Researcher: What surface of the target does the binder cover?

Modeller: A patch of helices, strands and loops, where acidic side chains lie beside hydrophobic ones. The target is Domain-binding glutamic acid-rich 3 from Octopus, possibly just one domain of it, and the binder is a nanobody. All the structures and binding changes here are computed by a model, and none is measured.

Researcher: The target sequence is MPVILYSTSVSGCRATKKKIESIKTVLNSKNIEFTEIDISKDVEDKNKMRSLCGNEAALPPQLFNEEEYLGDYDLFYEAVEAQDVKKFLKLE

The starting nanobody is EVQLVESGGGLVQAGGSLGLSCSASGLTFSKYFMGWYRQAPGKQREFVARISPGLNTIYADTVKGRFTISRDNAKNTVYLQMNSLKPEDTAVYYCSSKFAGIDYYWGQGTLVTVSS

Here is the predicted structure of the unmutated complex.
């Protein structure tokens, strides 16, 4: 699956948990397959997410198509509002 | 400090065209998602268009086929070409920039008025 969602299962921030669940709900509702990578389970996954984003302070959720950075929750949500999620994910 | 400065707004007749530009400073422009938003009087700000560092583009349904976003990384500038303008496109247009996990940066806006 080219779509990759970097997430975390151990965030103390309820806003982060809601953002992750919102993304997954939209992807599932549109039958878009994706790989979820939980950065709390391996520091190397956190380092890779941040390296690929180009921001050493980046926090999940973050969306990729393979190694191409697509955006964070805010950018994804705007694609939802634009009814353009598949184009945002570079699946079209 | 990030600064975004819009230009190109003005008065145009319905059916006409207008090009907006936004100059960015204080950031590594090629790494940023650049976008245009607009706010009509009495309405909430709405998304218009966005272009990724990889040149992927997304448009609001209301402007698809009429507006084109592009960027010139050498000039640190993003553009919005607006064609087939309608009175409903009348708004203050804002340039935006966003980077991974950081809030949006905004310009001061440029007014576009489309007369019927």
């Amino acid at each position: 699956m080219p779509v990759i969602l970097y997430s975390t299962s151990v965030s103390g921030c309820r806003a982060t948990k809601k953002k992750i669940e919102s993304i997954k709900t939209v992807l599932n509702s549109k039958n878009i397959e994706f790989t979820e990578i939980d950065i709390s389970k391996d520091v190397e996954d956190k380092n890779k997410m941040r390296s690929l984003c180009g921001n050493e302070a980046a926090l999940p959720p973050q969306l990729f198509n393979e190694e191409e950075y697509l955006g964070d929750y805010d950018l994804f949500y705007e694609a939802v509002e634009a009814q353009d999620v598949k184009k945002f994910l570079k699946l079209e | 400090e990030v600064q975004l400065v819009e230009s190109g707004g003005g008065l145009v007749q319905a059916g006409g065209s207008l090009g907006l530009s936004c100059s960015a400073s204080g950031l590594t422009f090629s790494k940023y998602f650049m976008g245009w938003y607009r706010q009509a009087p009495g309405k909430q700000r709405e998304f218009v268009a966005r272009i990724s560092p990889g040149l992927n583009t997304i448009y609001a349904d209301t402007v698809k086929g009429r507006f084109t976003i592009s960027r010139d990384n050498a000039k640190n500038t993003v553009y919005l070409q607006m064609n087939s303008l309608k009175p409903e496109d009348t708004a203050v247009y804002y340039c935006s920039s966003k980077f991974a996990g950081i809030d949006y940066y905004w310009g001061q806006g440029t007014l576009v008025t489309v007369s019927s």

We number each chain sequentially, without an antibody scheme, and call the best design so far the parent. What happens when the binder's Tyr104 goes to Gln?

Modeller: Tyr104, in the CDR3 loop, rests against the target's Asp74 and Glu78 and hydrogen-bonds to Glu78. Predicted binding is much weaker, and the model finds no reliable placement for the variant. Gln can still hydrogen-bond, so the missing ingredient may be the ring's broad surface or its reach.

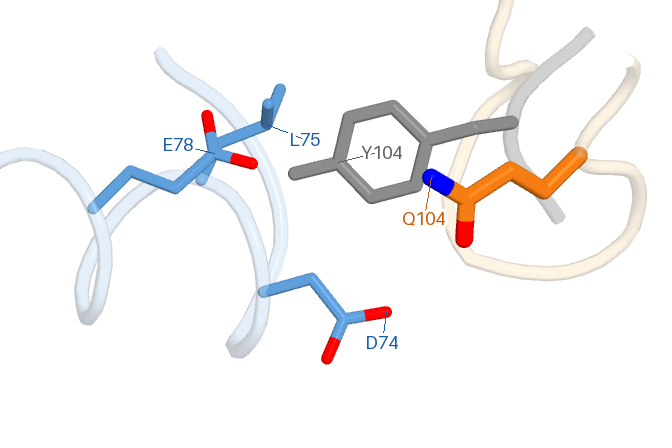
Tyr104 to Gln near target Asp74, Leu75 and Glu78, with the old side chain gray, the new one orange and the target's residues blue. Dashes in these pictures mark polar contacts in a single prediction; the description keeps to bonds found in a majority of the models.

Researcher: What about Phe99 to Tyr together with Ile102 to Glu?

Modeller: Both are in CDR3, where Phe99 lies against the target's Asn55 and Ile102 only grazes it. Predicted affinity increases greatly, and this becomes the parent. Tyr99 hydrogen-bonds to the target's Gly54 backbone and Glu102 to Asn55, although a few contacts elsewhere lapse. Polar groups seem to suit this loop of the target, but neither replacement can take the credit alone.

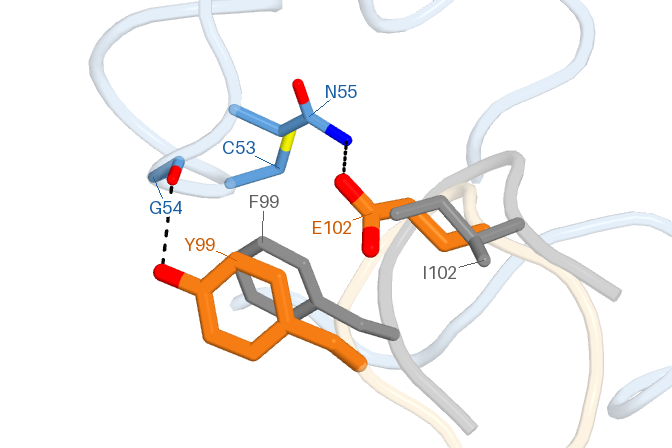
Phe99 to Tyr and Ile102 to Glu beside target Cys53, Gly54 and Asn55.

Researcher: How does Gly101 to Arg with Tyr104 to Val fare?

Modeller: In the parent, Gly101 of CDR3 makes a backbone hydrogen bond to the target's Tyr69, while Tyr104 touches Asp74 and bonds to Glu78. The variant scores far below the parent, with no trustworthy binding arrangement. Losing the ring could be enough, as the first round suggests, and Arg may also be too large.

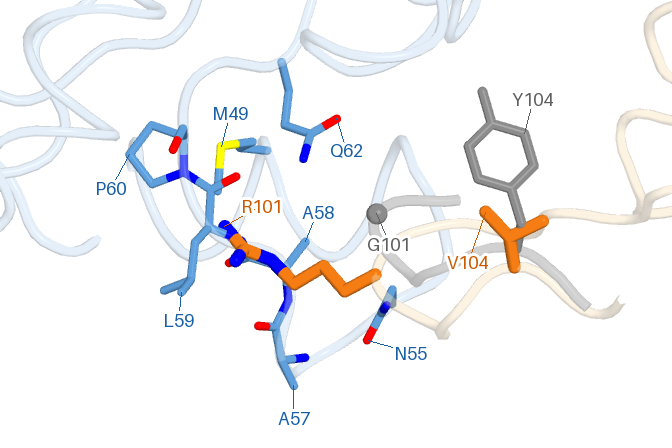
Gly101 to Arg and Tyr104 to Val, overlaid on the parent's pose, with target residues including Asn55, Ala58, Leu59 and Gln62.

Researcher: And Asn56 to Glu?

Modeller: Asn56, in CDR2, only brushes the target's Lys87, Phe88 and Lys90. The predicted effect is about neutral, so the parent stays. The binder docks differently, with Glu56 near the like charge of the target's Asp74. The contacts don't explain why that costs so little.

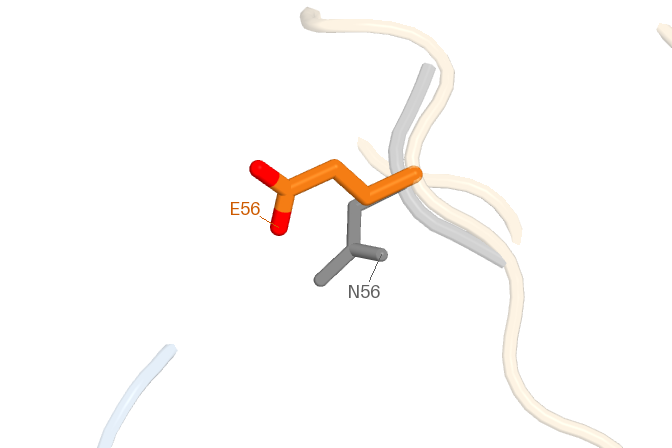
Asn56 to Glu, with no target residue near enough to draw.

Researcher: What does Phe33 to Glu do?

Modeller: Phe33, in CDR1, sits on the target's Tyr69 and Leu75. The replacement is computed to be highly unfavorable. Glu33 keeps only the Leu75 contact, and the binder's Glu102 loses its bond to Asn55. A carboxylate probably pays to shed water on this hydrophobic patch, which a ring covers readily.

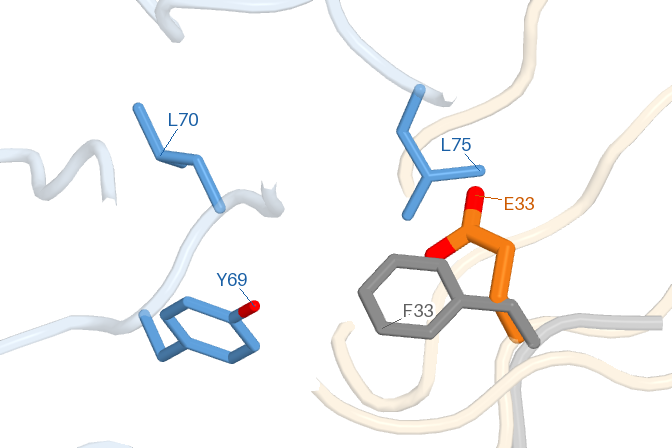
Phe33 to Glu against target Tyr69, Leu70 and Leu75.

Researcher: Suppose Thr57 goes to Tyr and Ile58 to Trp.

Modeller: In CDR2, Thr57 hydrogen-bonds to the target's Lys87 through both backbone and side chain, and Ile58 nestles against Asp84, Lys87 and Phe88. Predicted affinity decreases sharply. The binder shifts, with Tyr57 bonding to the target's Lys90 and Trp58 reaching Leu70, Phe88 and Lys90. The binder's Arg50 loses its bond to the Leu75 backbone, and its Asp61 approaches the target's Asp84, a like charge. The added bulk plausibly pushes the binder out of register.

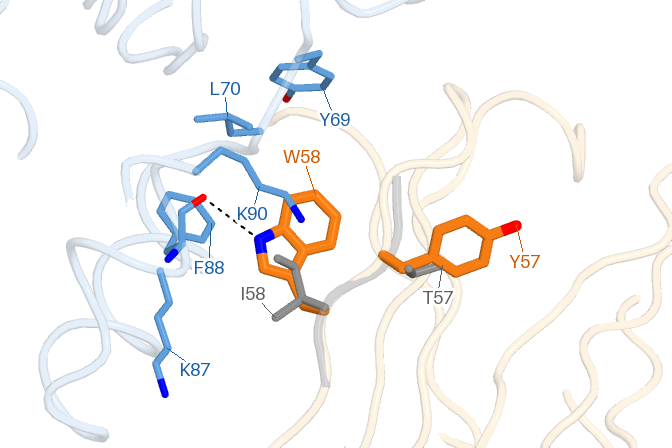
Thr57 to Tyr and Ile58 to Trp near target Leu70, Lys87, Phe88 and Lys90.

Researcher: What about the neighbor, Tyr59 to Trp?

Modeller: This CDR2 residue has only glancing contact with the target's Ala82 and Asp84. The variant scores below the parent. Trp59 is just as peripheral, skimming Ala82 and Lys87, so the contacts offer no clear reason.

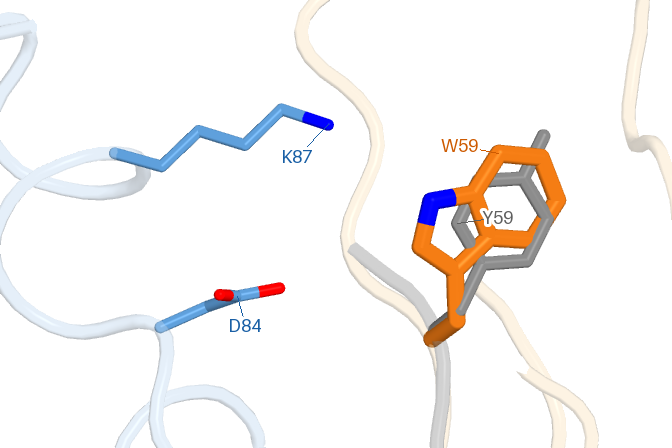
Tyr59 to Trp near target Asp84 and Lys87.

Researcher: How do Arg50 to Phe and Ala100 to Val do together?

Modeller: Arg50, in CDR2, forms a salt bridge with the target's Glu78, lies against it and Leu75, and bonds to the Leu75 backbone. Ala100, in CDR3, touches the target's Cys53 and Tyr69 and bonds through its backbone to Asn55. Predicted binding is weaker. Val100 keeps those contacts and Phe50 adds packing on the target's Phe88, but Glu78 loses both the salt bridge and its bond from the binder's Tyr104. Depriving that acid of partners is a likely cost, though Val100 may contribute.

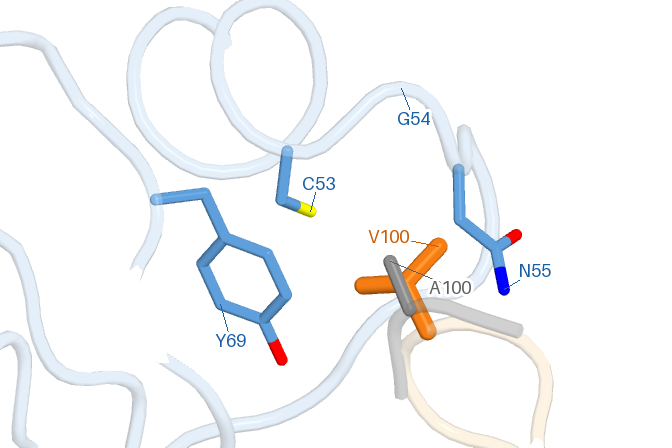
Ala100 to Val among target Cys53, Gly54, Asn55 and Tyr69.

Researcher: What if Asn56 to Glu comes with Tyr59 to Val?

Modeller: Both original residues make only light contact, Asn56 around the target's Lys87 and Tyr59 with Ala82 and Asp84. The pair scores about level with the parent, which is retained. Again the binder sits differently, with Glu56 near the target's Asp74, and Val59 has no lasting contact. The ring at 59 appears dispensable, at least in that arrangement.

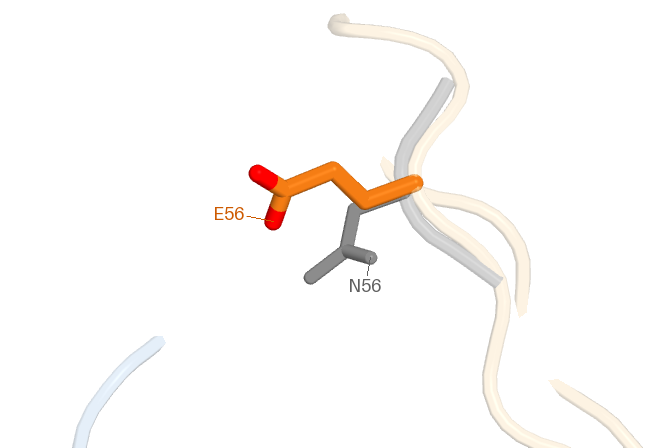
Asn56 to Glu in the paired variant, with no target residue within drawing range.

Researcher: And Arg50 to Lys with Lys98 to His?

Modeller: Arg50 pairs with the target's Glu78, while Lys98, in CDR3, forms salt bridges with Asp72 and Asp74 and touches Leu75. The predicted effect is strongly negative, and no dependable pose emerges. Lys keeps the charge but offers fewer hydrogen bonds than Arg, and His is shorter than Lys and mostly uncharged. Either could loosen the hold on these acids.

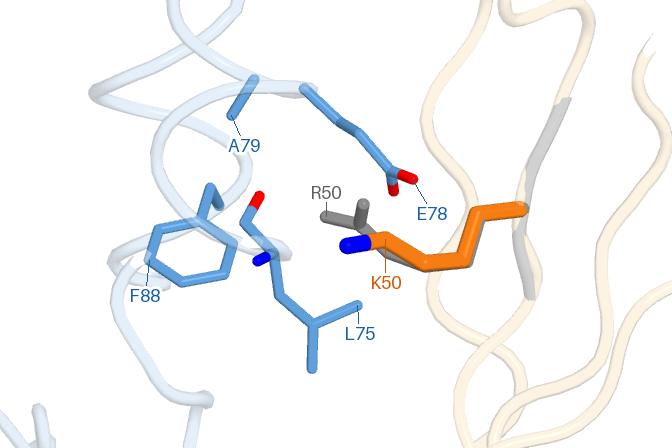
Arg50 to Lys, overlaid on the parent's pose, near target Leu75, Glu78, Ala79 and Phe88.

Researcher: What happens with Ile58 to Tyr?

Modeller: Ile58 fits against the target's Asp84, Lys87 and Phe88. This variant scores far below the parent. Tyr58 keeps the first two but loses Phe88, and although CDR3 gains contacts, the binder's Phe47 and Arg50 stop packing on Glu78. As with Trp, a large ring seems to fit poorly where the branched Ile sits.

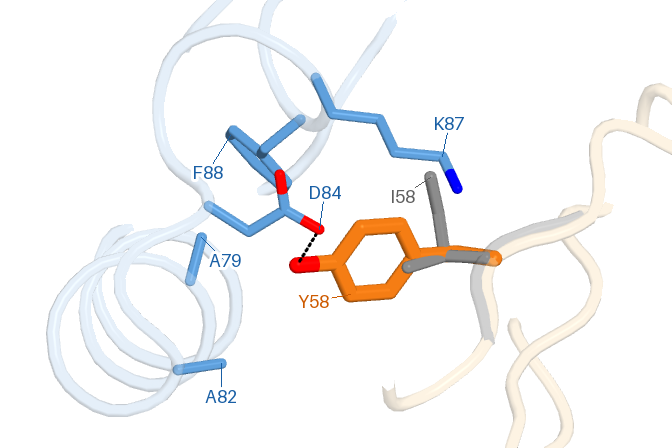
Ile58 to Tyr near target Asp84, Lys87 and Phe88.

Researcher: How about Gly101 to Tyr?

Modeller: Gly101 offers only its backbone bond to the target's Tyr69. Predicted affinity decreases steeply. Tyr101 ends up against the target's Asp84 and Lys87, across the site, while the binder loses packing on Glu78 and its Glu102 bond to Asn55. Presumably the ring has no room in the original spot.

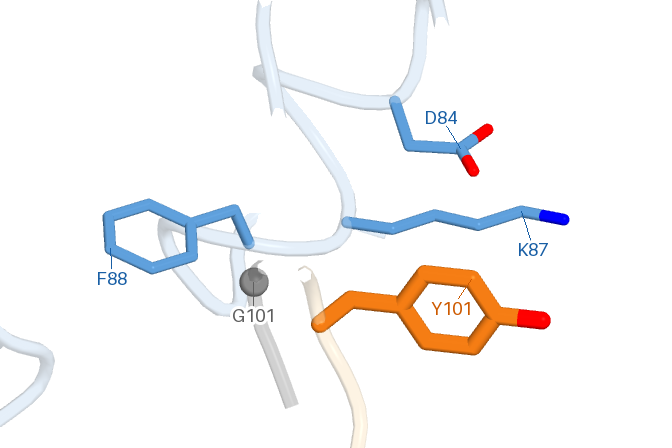
Gly101 to Tyr near target Asp84, Lys87 and Phe88.

Researcher: And Gly101 to Ser?

Modeller: The starting point is the same backbone bond to Tyr69. Predicted binding is stronger, and this becomes the parent. Ser101 touches the target's Ala58, hydrogen-bonds to Gln62 and the Leu59 backbone, and bonds through its own backbone to Asp72. The binder's Asn56 gains a bond to Lys87, while its Arg50 and Glu102 lose some contacts. A small hydroxyl apparently reaches polar partners in a space too tight for Tyr or Arg.

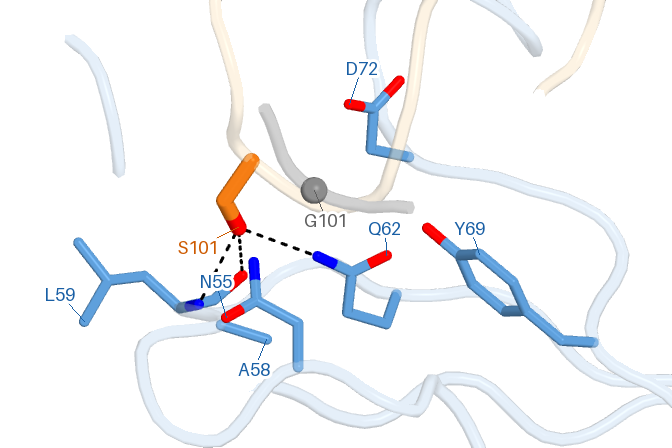
Gly101 to Ser among target Ala58, Leu59, Gln62, Tyr69 and Asp72.

Researcher: What about Asn56 to Ile with Ala100 to Ser?

Modeller: Asn56 now bonds to the backbone and side chain of the target's Lys87, and Ala100 still contacts Cys53, Tyr69 and Asn55. The pair is computed to be unfavorable. Ile56 leans on the target's Lys90 instead, Ser100 scarcely reaches Asn55 and Asp72, and the binder's Tyr99 and Ser101 each lose a hydrogen bond. The cost could come from the lost Lys87 bonds, the lost methyl packing, or both.

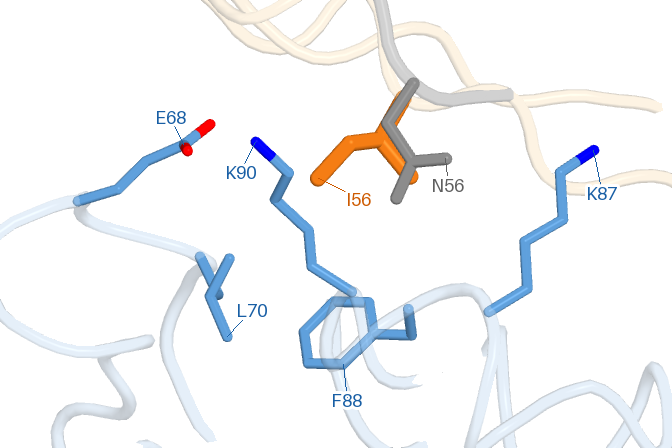
Asn56 to Ile near target Lys87, Phe88 and Lys90.

Researcher: How does Ala100 to Leu with Ser101 to Tyr fare?

Modeller: Ala100 tucks against the target's Cys53 and Tyr69, and Ser101 bonds to Leu59, Gln62 and Asp72. The predicted effect is heavily negative, and the model cannot place the binder with confidence. Crowding is the likely cause, since Tyr at 101 is poorly tolerated even alone. Leu's share is unknown.

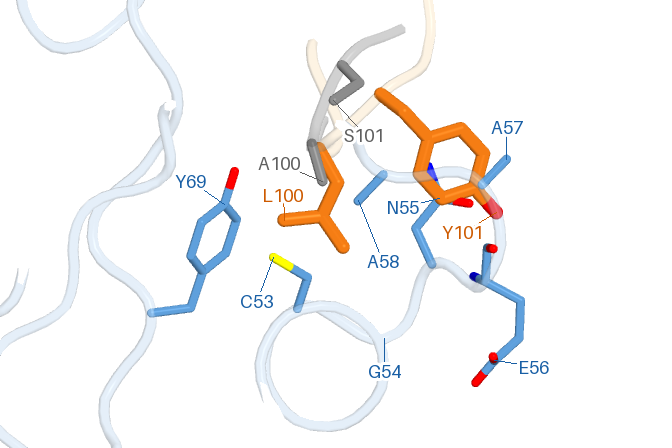
Ala100 to Leu and Ser101 to Tyr, overlaid on the parent's pose, near target Cys53, Asn55, Ala58 and Tyr69.

Researcher: What does Ile58 to Arg do?

Modeller: Ile58 still rests on the target's Asp84, Lys87 and Phe88. Predicted binding is far weaker. Arg58 forms salt bridges with the target's Glu78 and Asp84, but the binder's Asn56 and Thr57 lose hydrogen bonds to Lys87. Like Tyr and Trp, this larger side chain seems to disturb its neighbors, and new charge pairs don't compensate.

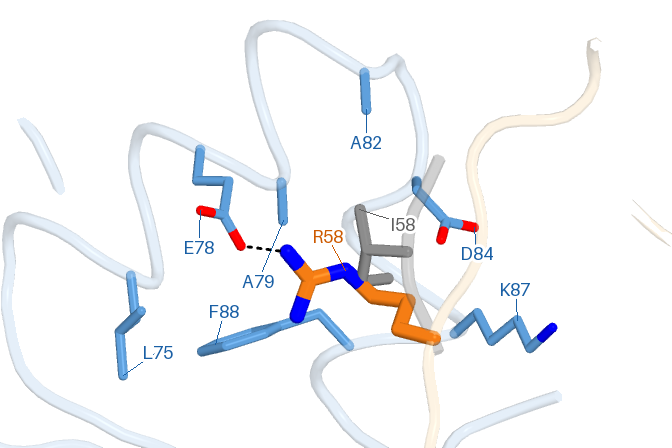
Ile58 to Arg near target Glu78, Asp84, Lys87 and Phe88.

Researcher: Which design comes out best?

Modeller: The one carrying Phe99 to Tyr, Gly101 to Ser and Ile102 to Glu. It scores far above the start, with a confidently predicted interface. Its sequence is EVQLVESGGGLVQAGGSLGLSCSASGLTFSKYFMGWYRQAPGKQREFVARISPGLNTIYADTVKGRFTISRDNAKNTVYLQMNSLKPEDTAVYYCSSKYASEDYYWGQGTLVTVSS

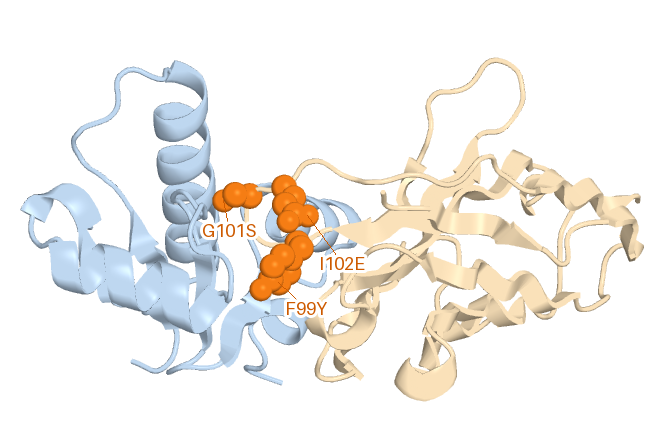
The whole final complex, with the target pale blue, the binder pale orange and the side chains that differ from the start as orange spheres.

Researcher: So what does this target want from a binder?

Modeller: The predictions favor a hydrophobic center with polar partners around it. The binder's Phe33 covers the target's Tyr69, Leu70 and Leu75, and its compact Ile58 meets Phe88. The target's acids pair with positive charges, Glu78 with Arg50 and Asp72 and Asp74 with Lys98, while the binder's Tyr104 supplies a ring and a hydrogen bond. In the framework, Tyr37 and Phe47 also meet Glu78 and Lys64 pairs with Asp84, though no round varies them.

In CDR3, the predictions favor small residues, Ala100 for packing and Ser101 for hydrogen bonds, alongside Tyr99 bonding to the target's backbone. Glu102 arrives with Tyr99 but keeps no clear contact. The binder's Asn56 and Thr57 hold the target's Lys87. The predictions disfavor an acid at binder position 33, bulk at 58 or 101, and loss of the ring at 104, even when a replacement makes new contacts of its own.